Side-chain swaps in a nanobody directed at a PqqD family protein

Target, a PqqD family protein from Sporolactobacillus: METYYIRKKDRDTVEVEDEDSLMIIDTDVSTVTRLNGTGSQCWALLKERQSSESLARSLLTEQKQVTGDNELSRLSSDIQIFLDEMVHCGLIENEG

Starting binder, a nanobody (VHH): QVQLQESGGGSVQAGGSLTLSCAASGYFFYPIIMGWFRQAPGKENEGVAAINTVKGTTTYADSVKGRFTISRDNAKDTVYLRMNSLKPEDTAIYYCASSIREGSSFDDFRYWGQGTQVTVSS

Folding the sequences together gives this model.
């Protein structure tokens, strides 16, 4: 069964875009998370329910890359690490 | 999640200067804190200097205050450690380290470079 994630509801966050990064300021706990362009694309998609595989497929489609099983698997694994960190930061939650 | 590449190490006479560089690249995250640690032979790893990339605040170990300066180039995501008035006891492997979280403890530095040797001879 695939694990799904979504942005936590009821968190006061402020987003600040810089030229090459996105800062997410969680005003409830006064923390900052700084994402690169790929991280910010994942953050945008997490307005809706996502898994590591669904994010990987969306990113590869956006890059217009021919998708092999190996590339999808590697990107999905990397995205899973990102999702775990975002849960740890308190910005997203597991939605089984 | 973060890759760090150090450069600028080498050998210098006591009283000399060196500047270390550390270039960071993010795989989804950019670091919030970047810093330098060092390990001399037979000694524990110790913090040398750190900079908060958001607030711009810096911290230094007492042993290097007034001699070392940490700075950041925001355009390149590079951190520099300018080391002046070097002493033989500064001889160590210097590691660049970073955290993607605003944190206070040594354990929060989860991304490390390979290290660069600094040797200061008498």
């Amino acid at each position: 069964m695939e694990t799904y994630y979504i942005r936590k509801k009821d968190r006061d966050t402020v987003e600040v875009e810089d030229e090459d990064s996105l800062m997410i300021i969680d005003t409830d706990v006064s923390t900052v998370t700084r994402l690169n362009g790929t991280g910010s694309q994942c953050w945008a998609l997490l307005k809706e329910r996502q898994s590591s595989e669904s994010l990987a497929r969306s990113l590869l489609t956006e890059q217009k890359q021919v998708t092999g099983d190996n590339e999808l698997s590697r990107l999905s694994s990397d995205i899973q690490i990102f999702l775990d960190e975002m849960v740890h930061c308190g910005l997203i939650e597991n939605e089984g | 999640q973060v890759q760090l590449q150090e450069s600028g190490g080498g050998s210098v006479q006591a009283g000399g200067s060196l500047t270390l560089s550390c270039a960071a690249s993010g795989y989804f995250f950019y670091p919030i804190i970047m810093g330098w640690f060092r390990q001399a032979p037979g000694k524990e790893n110790e913090g040398v200097a750190a900079i908060n990339t958001v607030k711009g605040t810096t911290t230094y170990a007492d042993s290097v205050k007034g001699r070392f300066t940490i700075s950041r180039d925001n355009a390149k995501d590079t951190v520099y450690l300018r080391m002046n008035s070097l002493k033989p006891e500064d001889t160590a492997i210097y590691y660049c380290a970073s955290s993607i979280r605003e944190g206070s403890s040594f354990d929060d530095f989860r991304y490390w470079g390979q290290g660069t040797q600094v040797t200061v001879s008498s």

The target site combined a strand carrying Thr33, Arg34 and Leu35, the loop residue Asn36, and a helical surface bearing nonpolar residues alongside the acidic Asp78 and Glu85. The binder's CDR1 loop lay across the strand and helices, while CDR3 reached target Glu85 and His88. Numbering is sequential along each chain and follows no antibody scheme.

However plausible, all structures and binding effects described here were computed, not measured. Each variant was built on and compared with the reference, the best design up to that point.

1. G26Q/P31D was predicted to be severely damaging. In the starting binder, the Gly26 backbone hydrogen-bonded to target Asn36, and Pro31 grazed target Arg34. The variant could not be placed reliably on the target. Glycine and proline have unusual backbone preferences, so either swap may have disturbed the shape of CDR1.

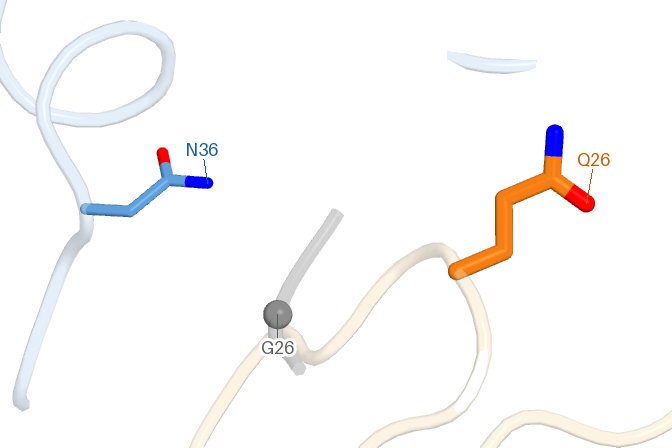
G26Q near target Asn36, with the variant laid onto the reference pose, the old side chain in gray, the new one in orange and the target in blue. The close-ups each come from a single predicted structure, whose polar contacts are dashed; the text goes by what most predictions agree on, which may be fewer bonds.

2. Y27Q was predicted to be advantageous and became the reference. Binder Tyr27 had only packed against target Asp78. Gln27 kept that contact, hydrogen-bonded to the same aspartate and added a backbone hydrogen bond to target Asn36. A flexible amide donor probably suited the carboxylate better than an aromatic ring did.

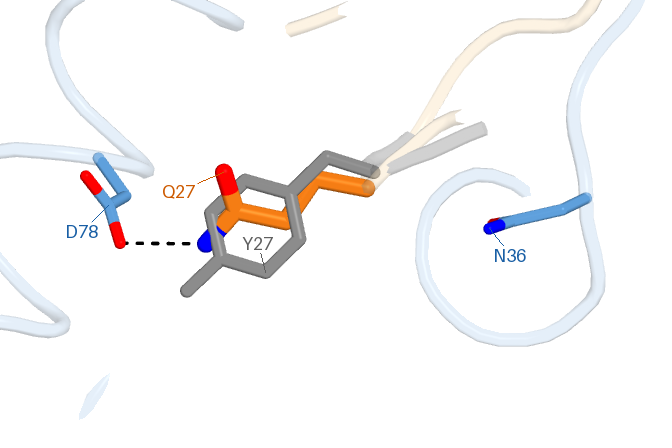
Y27Q beside target Asn36 and Asp78.

3. For F28M/V54I, the predicted effect was damaging. Binder Met28 retained the backbone bond to target Asn36 and most of the phenylalanine's helical contacts, but missed target Cys42. In CDR2, Ile54 still touched target Met23 but, unlike valine, not Arg34. Looser packing at either position could have been responsible.

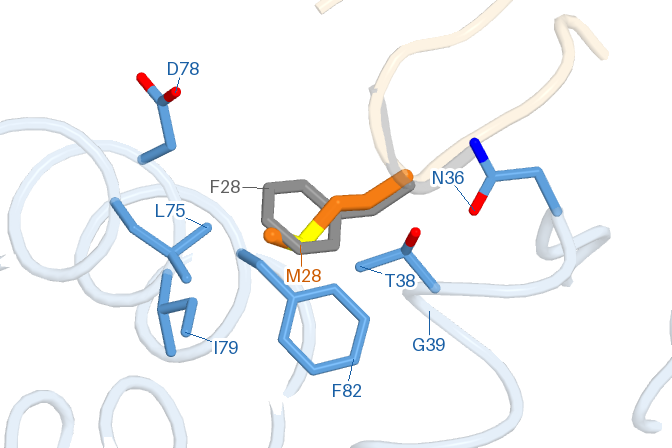
F28M among target Asn36, Thr38, Gly39, Asp78, Ile79 and Phe82.

4. Y30M/I32V/D108G was predicted to be advantageous, and all three swaps were carried forward. Binder Met30 kept the backbone pairing with target Arg34 while shedding the tyrosine's contacts with target Ser21 and Leu35. Binder Val32 still packed against that arginine, and position 108 had no stable contact before or after. Elsewhere, binder Pro31 gained a backbone hydrogen bond to target Arg34, and binder Asp77 and Arg101 formed salt bridges with target Arg34 and Glu85, respectively, although other hydrogen bonds were lost. Smaller side chains may have let the interface resettle, but no single swap could be credited.

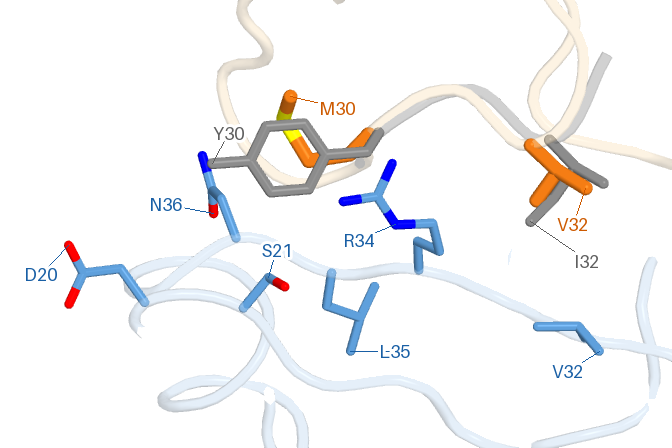
Y30M/I32V with target Asp20, Ser21, Val32, Arg34, Leu35 and Asn36.

5. M30N was predicted to be damaging. Binder Asn30 preserved the backbone pairing with target Arg34 and added a hydrogen bond to target Ser21, but lost the methionine's packing against target Asn36. The new bond probably did not repay the lost packing and the cost of stripping water from an amide.

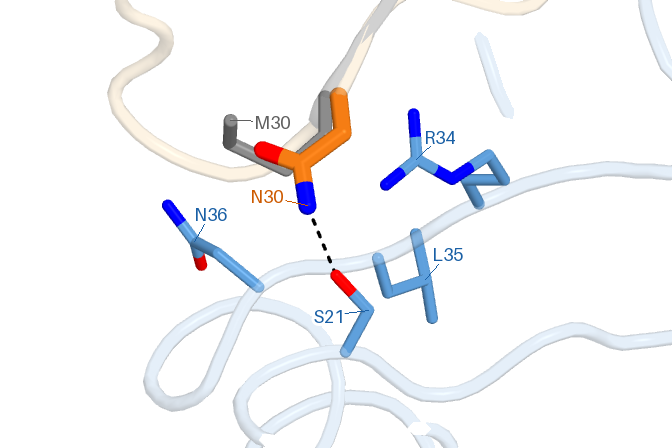
M30N near target Ser21, Arg34, Leu35 and Asn36.

6. A strongly damaging effect was predicted for Q27T/V54L. Binder Thr27 held the backbone bond to target Asn36 but lost all contact with target Asp78, presumably because it was too short. Binder Leu54 gave up the valine's packing against target Val32 and Arg34, and the salt bridge from binder Asp77 disappeared. The two swaps' contributions could not be separated.

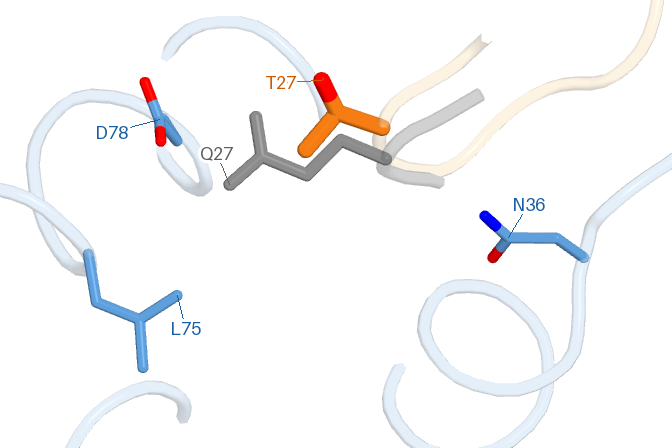
Q27T with target Asn36, Leu75 and Asp78.

7. F28V alone was predicted to be highly damaging. Binder Phe28 had nestled among target Thr38, Gly39, Cys42, Asp78, Ile79 and Phe82, of which valine reached only Phe82. The backbone bond to target Asn36 survived, suggesting that the penalty came from leaving this pocket between the helices underfilled.

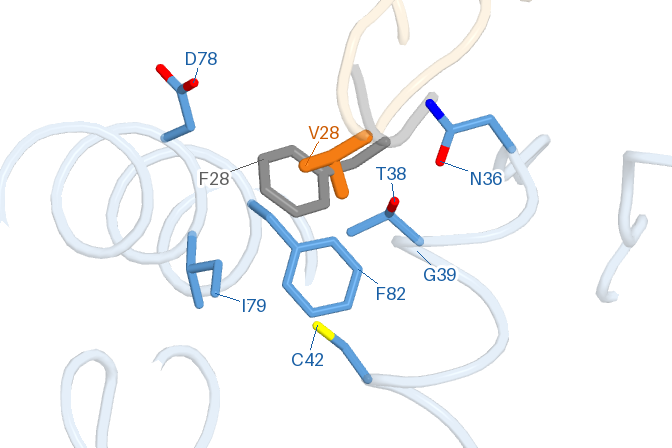
F28V among target Thr38, Gly39, Cys42, Asp78, Ile79 and Phe82.

8. G26L/V32F/E102R was predicted to be severely damaging. Binder Leu26 lost the glycine's backbone bond to target Asn36, whereas binder Phe32 added packing against target Val32 and binder Arg102 paired with that valine's backbone. Despite further new hydrogen bonds, binder Asp77 and Arg101 lost their salt bridges. The added bulk may have shifted the binder at the expense of more valuable contacts.

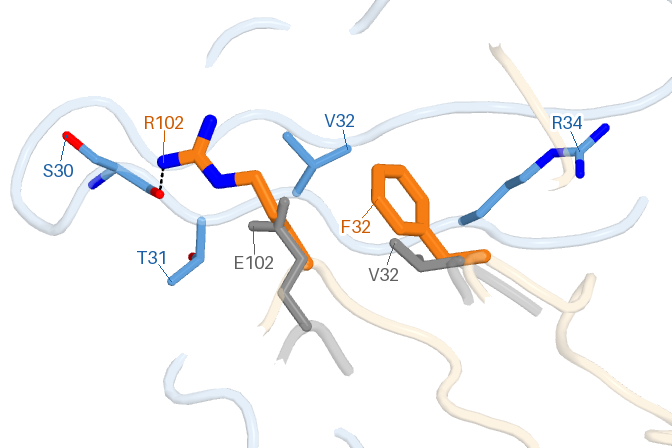
V32F/E102R along target Ser30, Thr31, Val32 and Arg34.

9. The swap R101V was predicted to be damaging. Binder Arg101 had engaged target Glu85 through a salt bridge and a hydrogen bond to its backbone, while valine merely brushed the target strand and Cys89. Neighbouring CDR3 residues gained hydrogen bonds, but these apparently did not replace the charge pair.

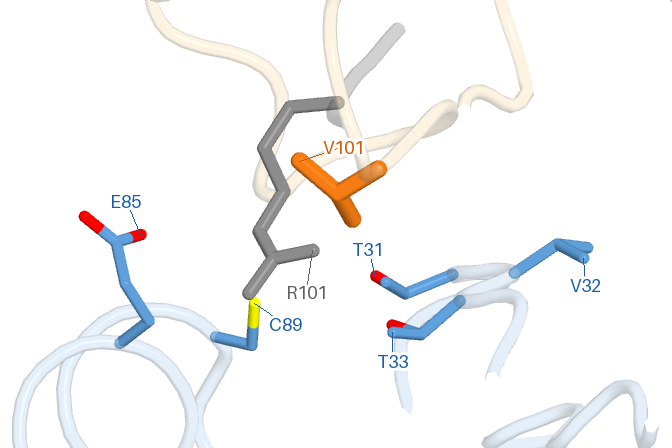
R101V with target Thr31, Val32, Thr33, Glu85 and Cys89.

10. F28W was damaging in the prediction. Binder Trp28 kept the backbone bond to target Asn36 and reached target Leu59 and Leu75, but lost the phenylalanine's contacts with target Gly39 and Cys42. Binder Gln27 also stopped packing against target Asp78. The larger ring probably sat differently in the pocket and disturbed its neighbour.

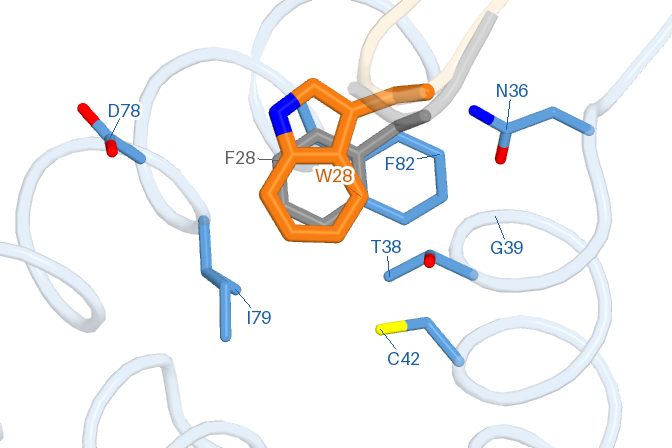
F28W among target Thr38, Gly39, Cys42, Asp78, Ile79 and Phe82.

11. Together, G26L/F29Y/R101P were predicted to be strongly damaging. Binder Leu26 retained the bond to target Asn36 this time. Binder Tyr29 hydrogen-bonded to target Glu85 but lost contact with Met86, and binder Pro101 exchanged the arginine's salt bridge for packing against target Thr33 and Cys89. Losing that charge probably contributed, as in variant 9, though the other swaps may have added to the cost.

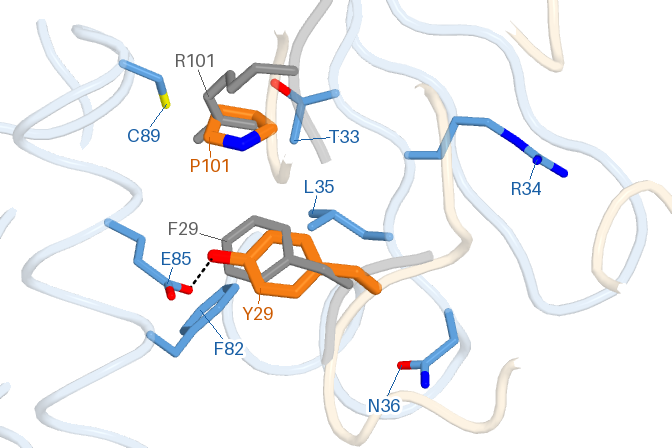
F29Y/R101P near target Thr33, Leu35, Phe82, Glu85 and Cys89.

12. G26N/F29Y/E102D was predicted to be highly damaging. Binder Asn26 lost the backbone bond to target Asn36. Binder Tyr29 kept the phenylalanine's packing and hydrogen-bonded to the backbone of target Phe82, while binder Asp102 remained as peripheral as the glutamate. Replacing glycine or burying a hydroxyl could have explained the result, but neither change was isolated.

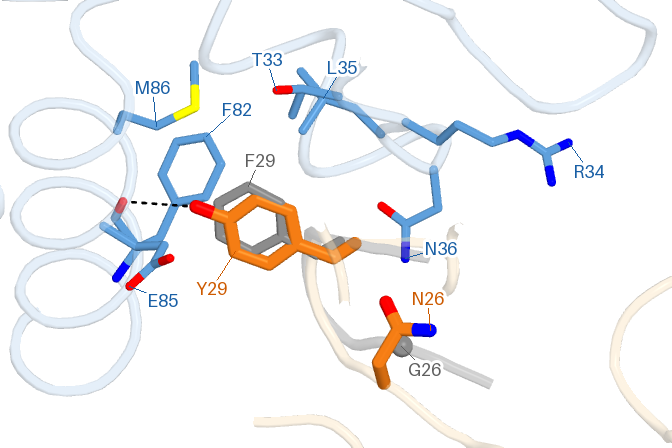
G26N/F29Y with target Thr33, Leu35, Asn36, Phe82, Glu85 and Met86.

13. A damaging effect was predicted for Q27H/F28L. Binder His27 maintained the glutamine's contacts with target Asp78 but not its backbone bond to target Asn36. Binder Leu28 gained a bond to that asparagine yet fell short of target Cys42 and Ile79. Incomplete filling of the pocket was again a plausible contributor.

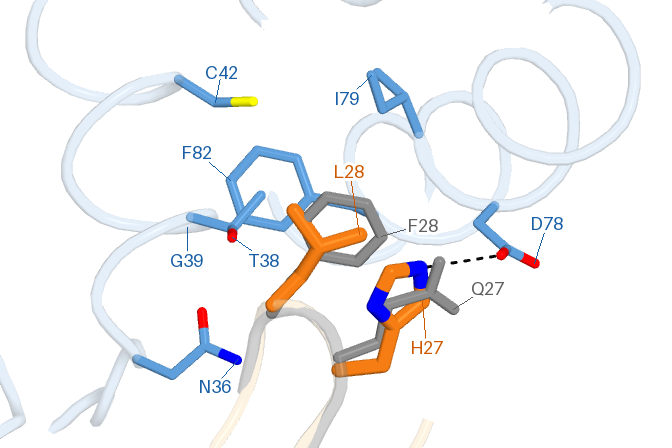
Q27H/F28L beside target Asn36, Cys42, Asp78, Ile79 and Phe82.

14. I33A/G103T was predicted to be advantageous, and both swaps entered the reference. Neither binder position, 33 in CDR1 or 103 in CDR3, made a lasting contact with the target before or after. The contacts therefore did not explain the gain, although an indirect effect on loop shape was possible.

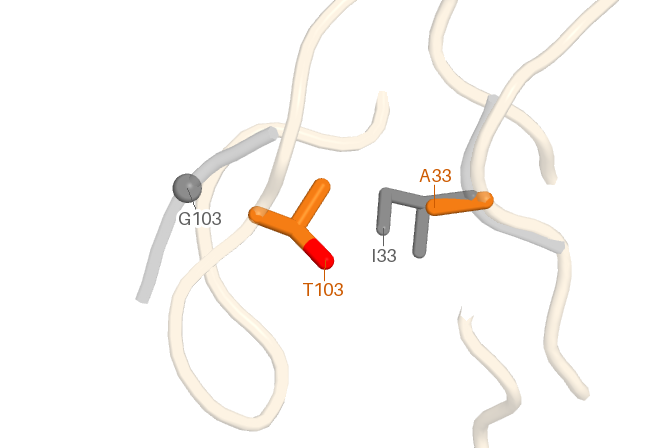
I33A/G103T, with no target residue close enough to be drawn.

15. V32R was predicted to be severely damaging. Binder Arg32 packed against target Val32 and Arg34 just as the binder's valine had, so no lost contact accounted for the result. A long, positively charged side chain beside the target's arginine may have caused repulsion or crowding.

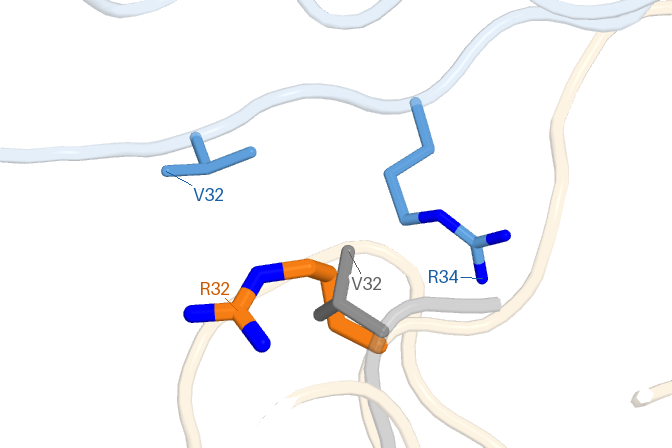
Binder swap V32R beside target Val32 and Arg34.

16. For P31T, the predicted outcome was strongly damaging. Binder Pro31 had made a backbone hydrogen bond to target Arg34, and with threonine no dependable binding arrangement emerged. The proline ring probably held CDR1 in a suitable shape, an interpretation also consistent with variant 1.

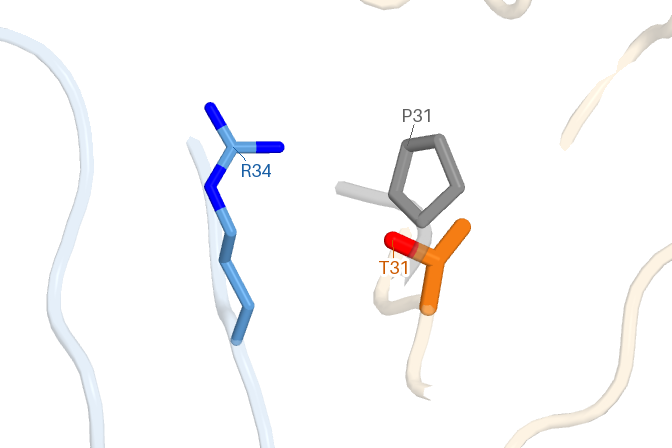
P31T near target Arg34.

17. Q27Y/I100P/S105P was predicted to be highly damaging. Restoring binder Tyr27 removed the hydrogen bonds to target Asn36 and Asp78 gained in variant 2. Binder Pro100 still packed against target Glu85, and binder position 105 remained without a stable contact, although either proline could have strained CDR3. Binder Arg72 also came close to the like-charged target Arg34.

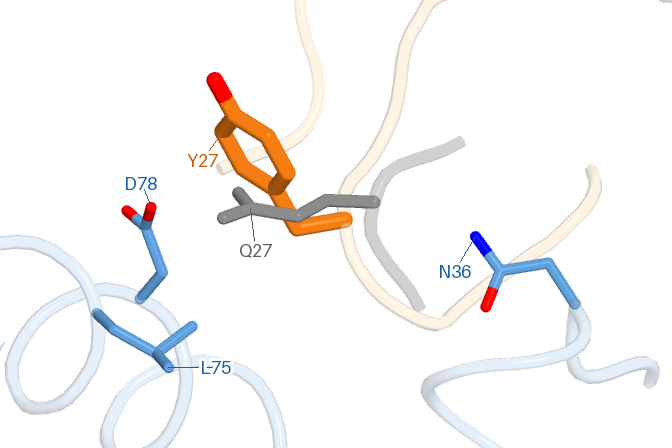
Q27Y with target Asn36, Leu75 and Asp78.

18. G26P/F28Y/P31R was predicted to be severely damaging. In the reference, these binder positions had supplied backbone bonds to target Asn36 and Arg34 and filled the helical pocket. The variant's placement was too uncertain for contacts to be assigned. A distorted CDR1 was plausible, as was a poor fit for the added hydroxyl or positive charge.

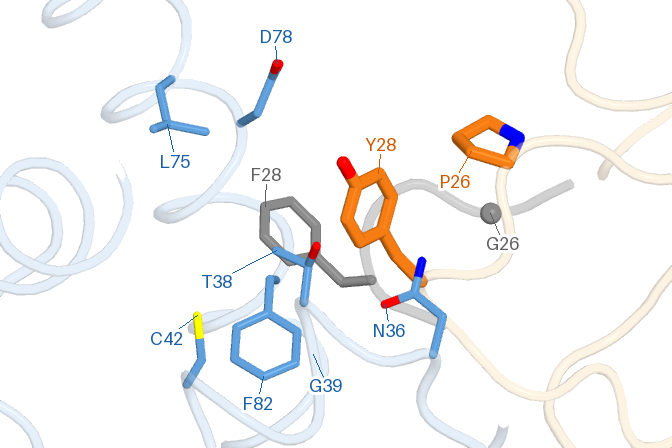
G26P/F28Y laid onto the reference pose, near target Asn36, Thr38, Cys42, Asp78 and Phe82.

The best design overall was variant 14, which carried Y27Q/Y30M/I32V/I33A/G103T/D108G. This combination was predicted to be strongly advantageous relative to the start, and its interface was modelled with confidence.

Final sequence: QVQLQESGGGSVQAGGSLTLSCAASGQFFMPVAMGWFRQAPGKENEGVAAINTVKGTTTYADSVKGRFTISRDNAKDTVYLRMNSLKPEDTAIYYCASSIRETSSFDGFRYWGQGTQVTVSS

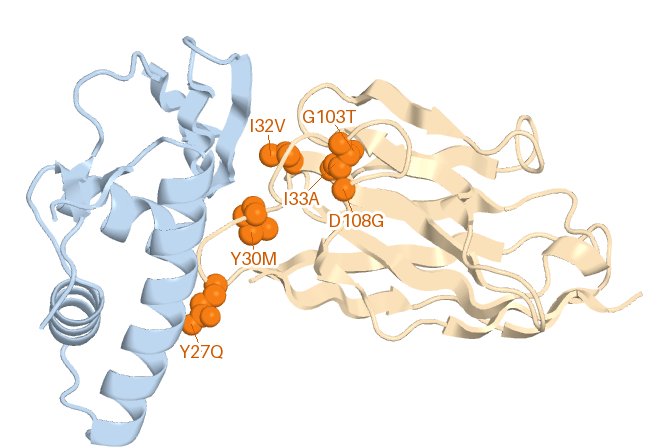
The final complex, with the target in pale blue, the binder in pale orange and side chains that differ from the start as orange spheres.

Against this target, the predictions favored an interface carried mainly by CDR1, with its backbone hydrogen-bonded to target Arg34 and Asn36. Phenylalanine at binder position 28 best suited the pocket between the helices, where both the smaller valine and the larger tryptophan fared worse. Binder Phe29 covered target Leu35, Phe82 and Met86, although its replacement was tested only alongside other swaps. The preferred neighbours were a hydrogen-bond donor at binder position 27 long enough to reach target Asp78, as glutamine was, a flexible nonpolar methionine at 30, proline at 31 and a compact, uncharged valine at 32. Binder Gly26 and Val54 also appeared worth keeping, on evidence from combined swaps only.

Around this core, the predictions favored complementary charges, with binder Arg101 and Arg110 paired with target Glu85 and framework Lys76 with target Asp18. They argued against resizing binder Phe28, replacing binder Pro31, removing the charge of binder Arg101 or placing a positive side chain against target Arg34. Extra hydrogen bonds were not a reliable gain when they came at the expense of established packing or salt bridges.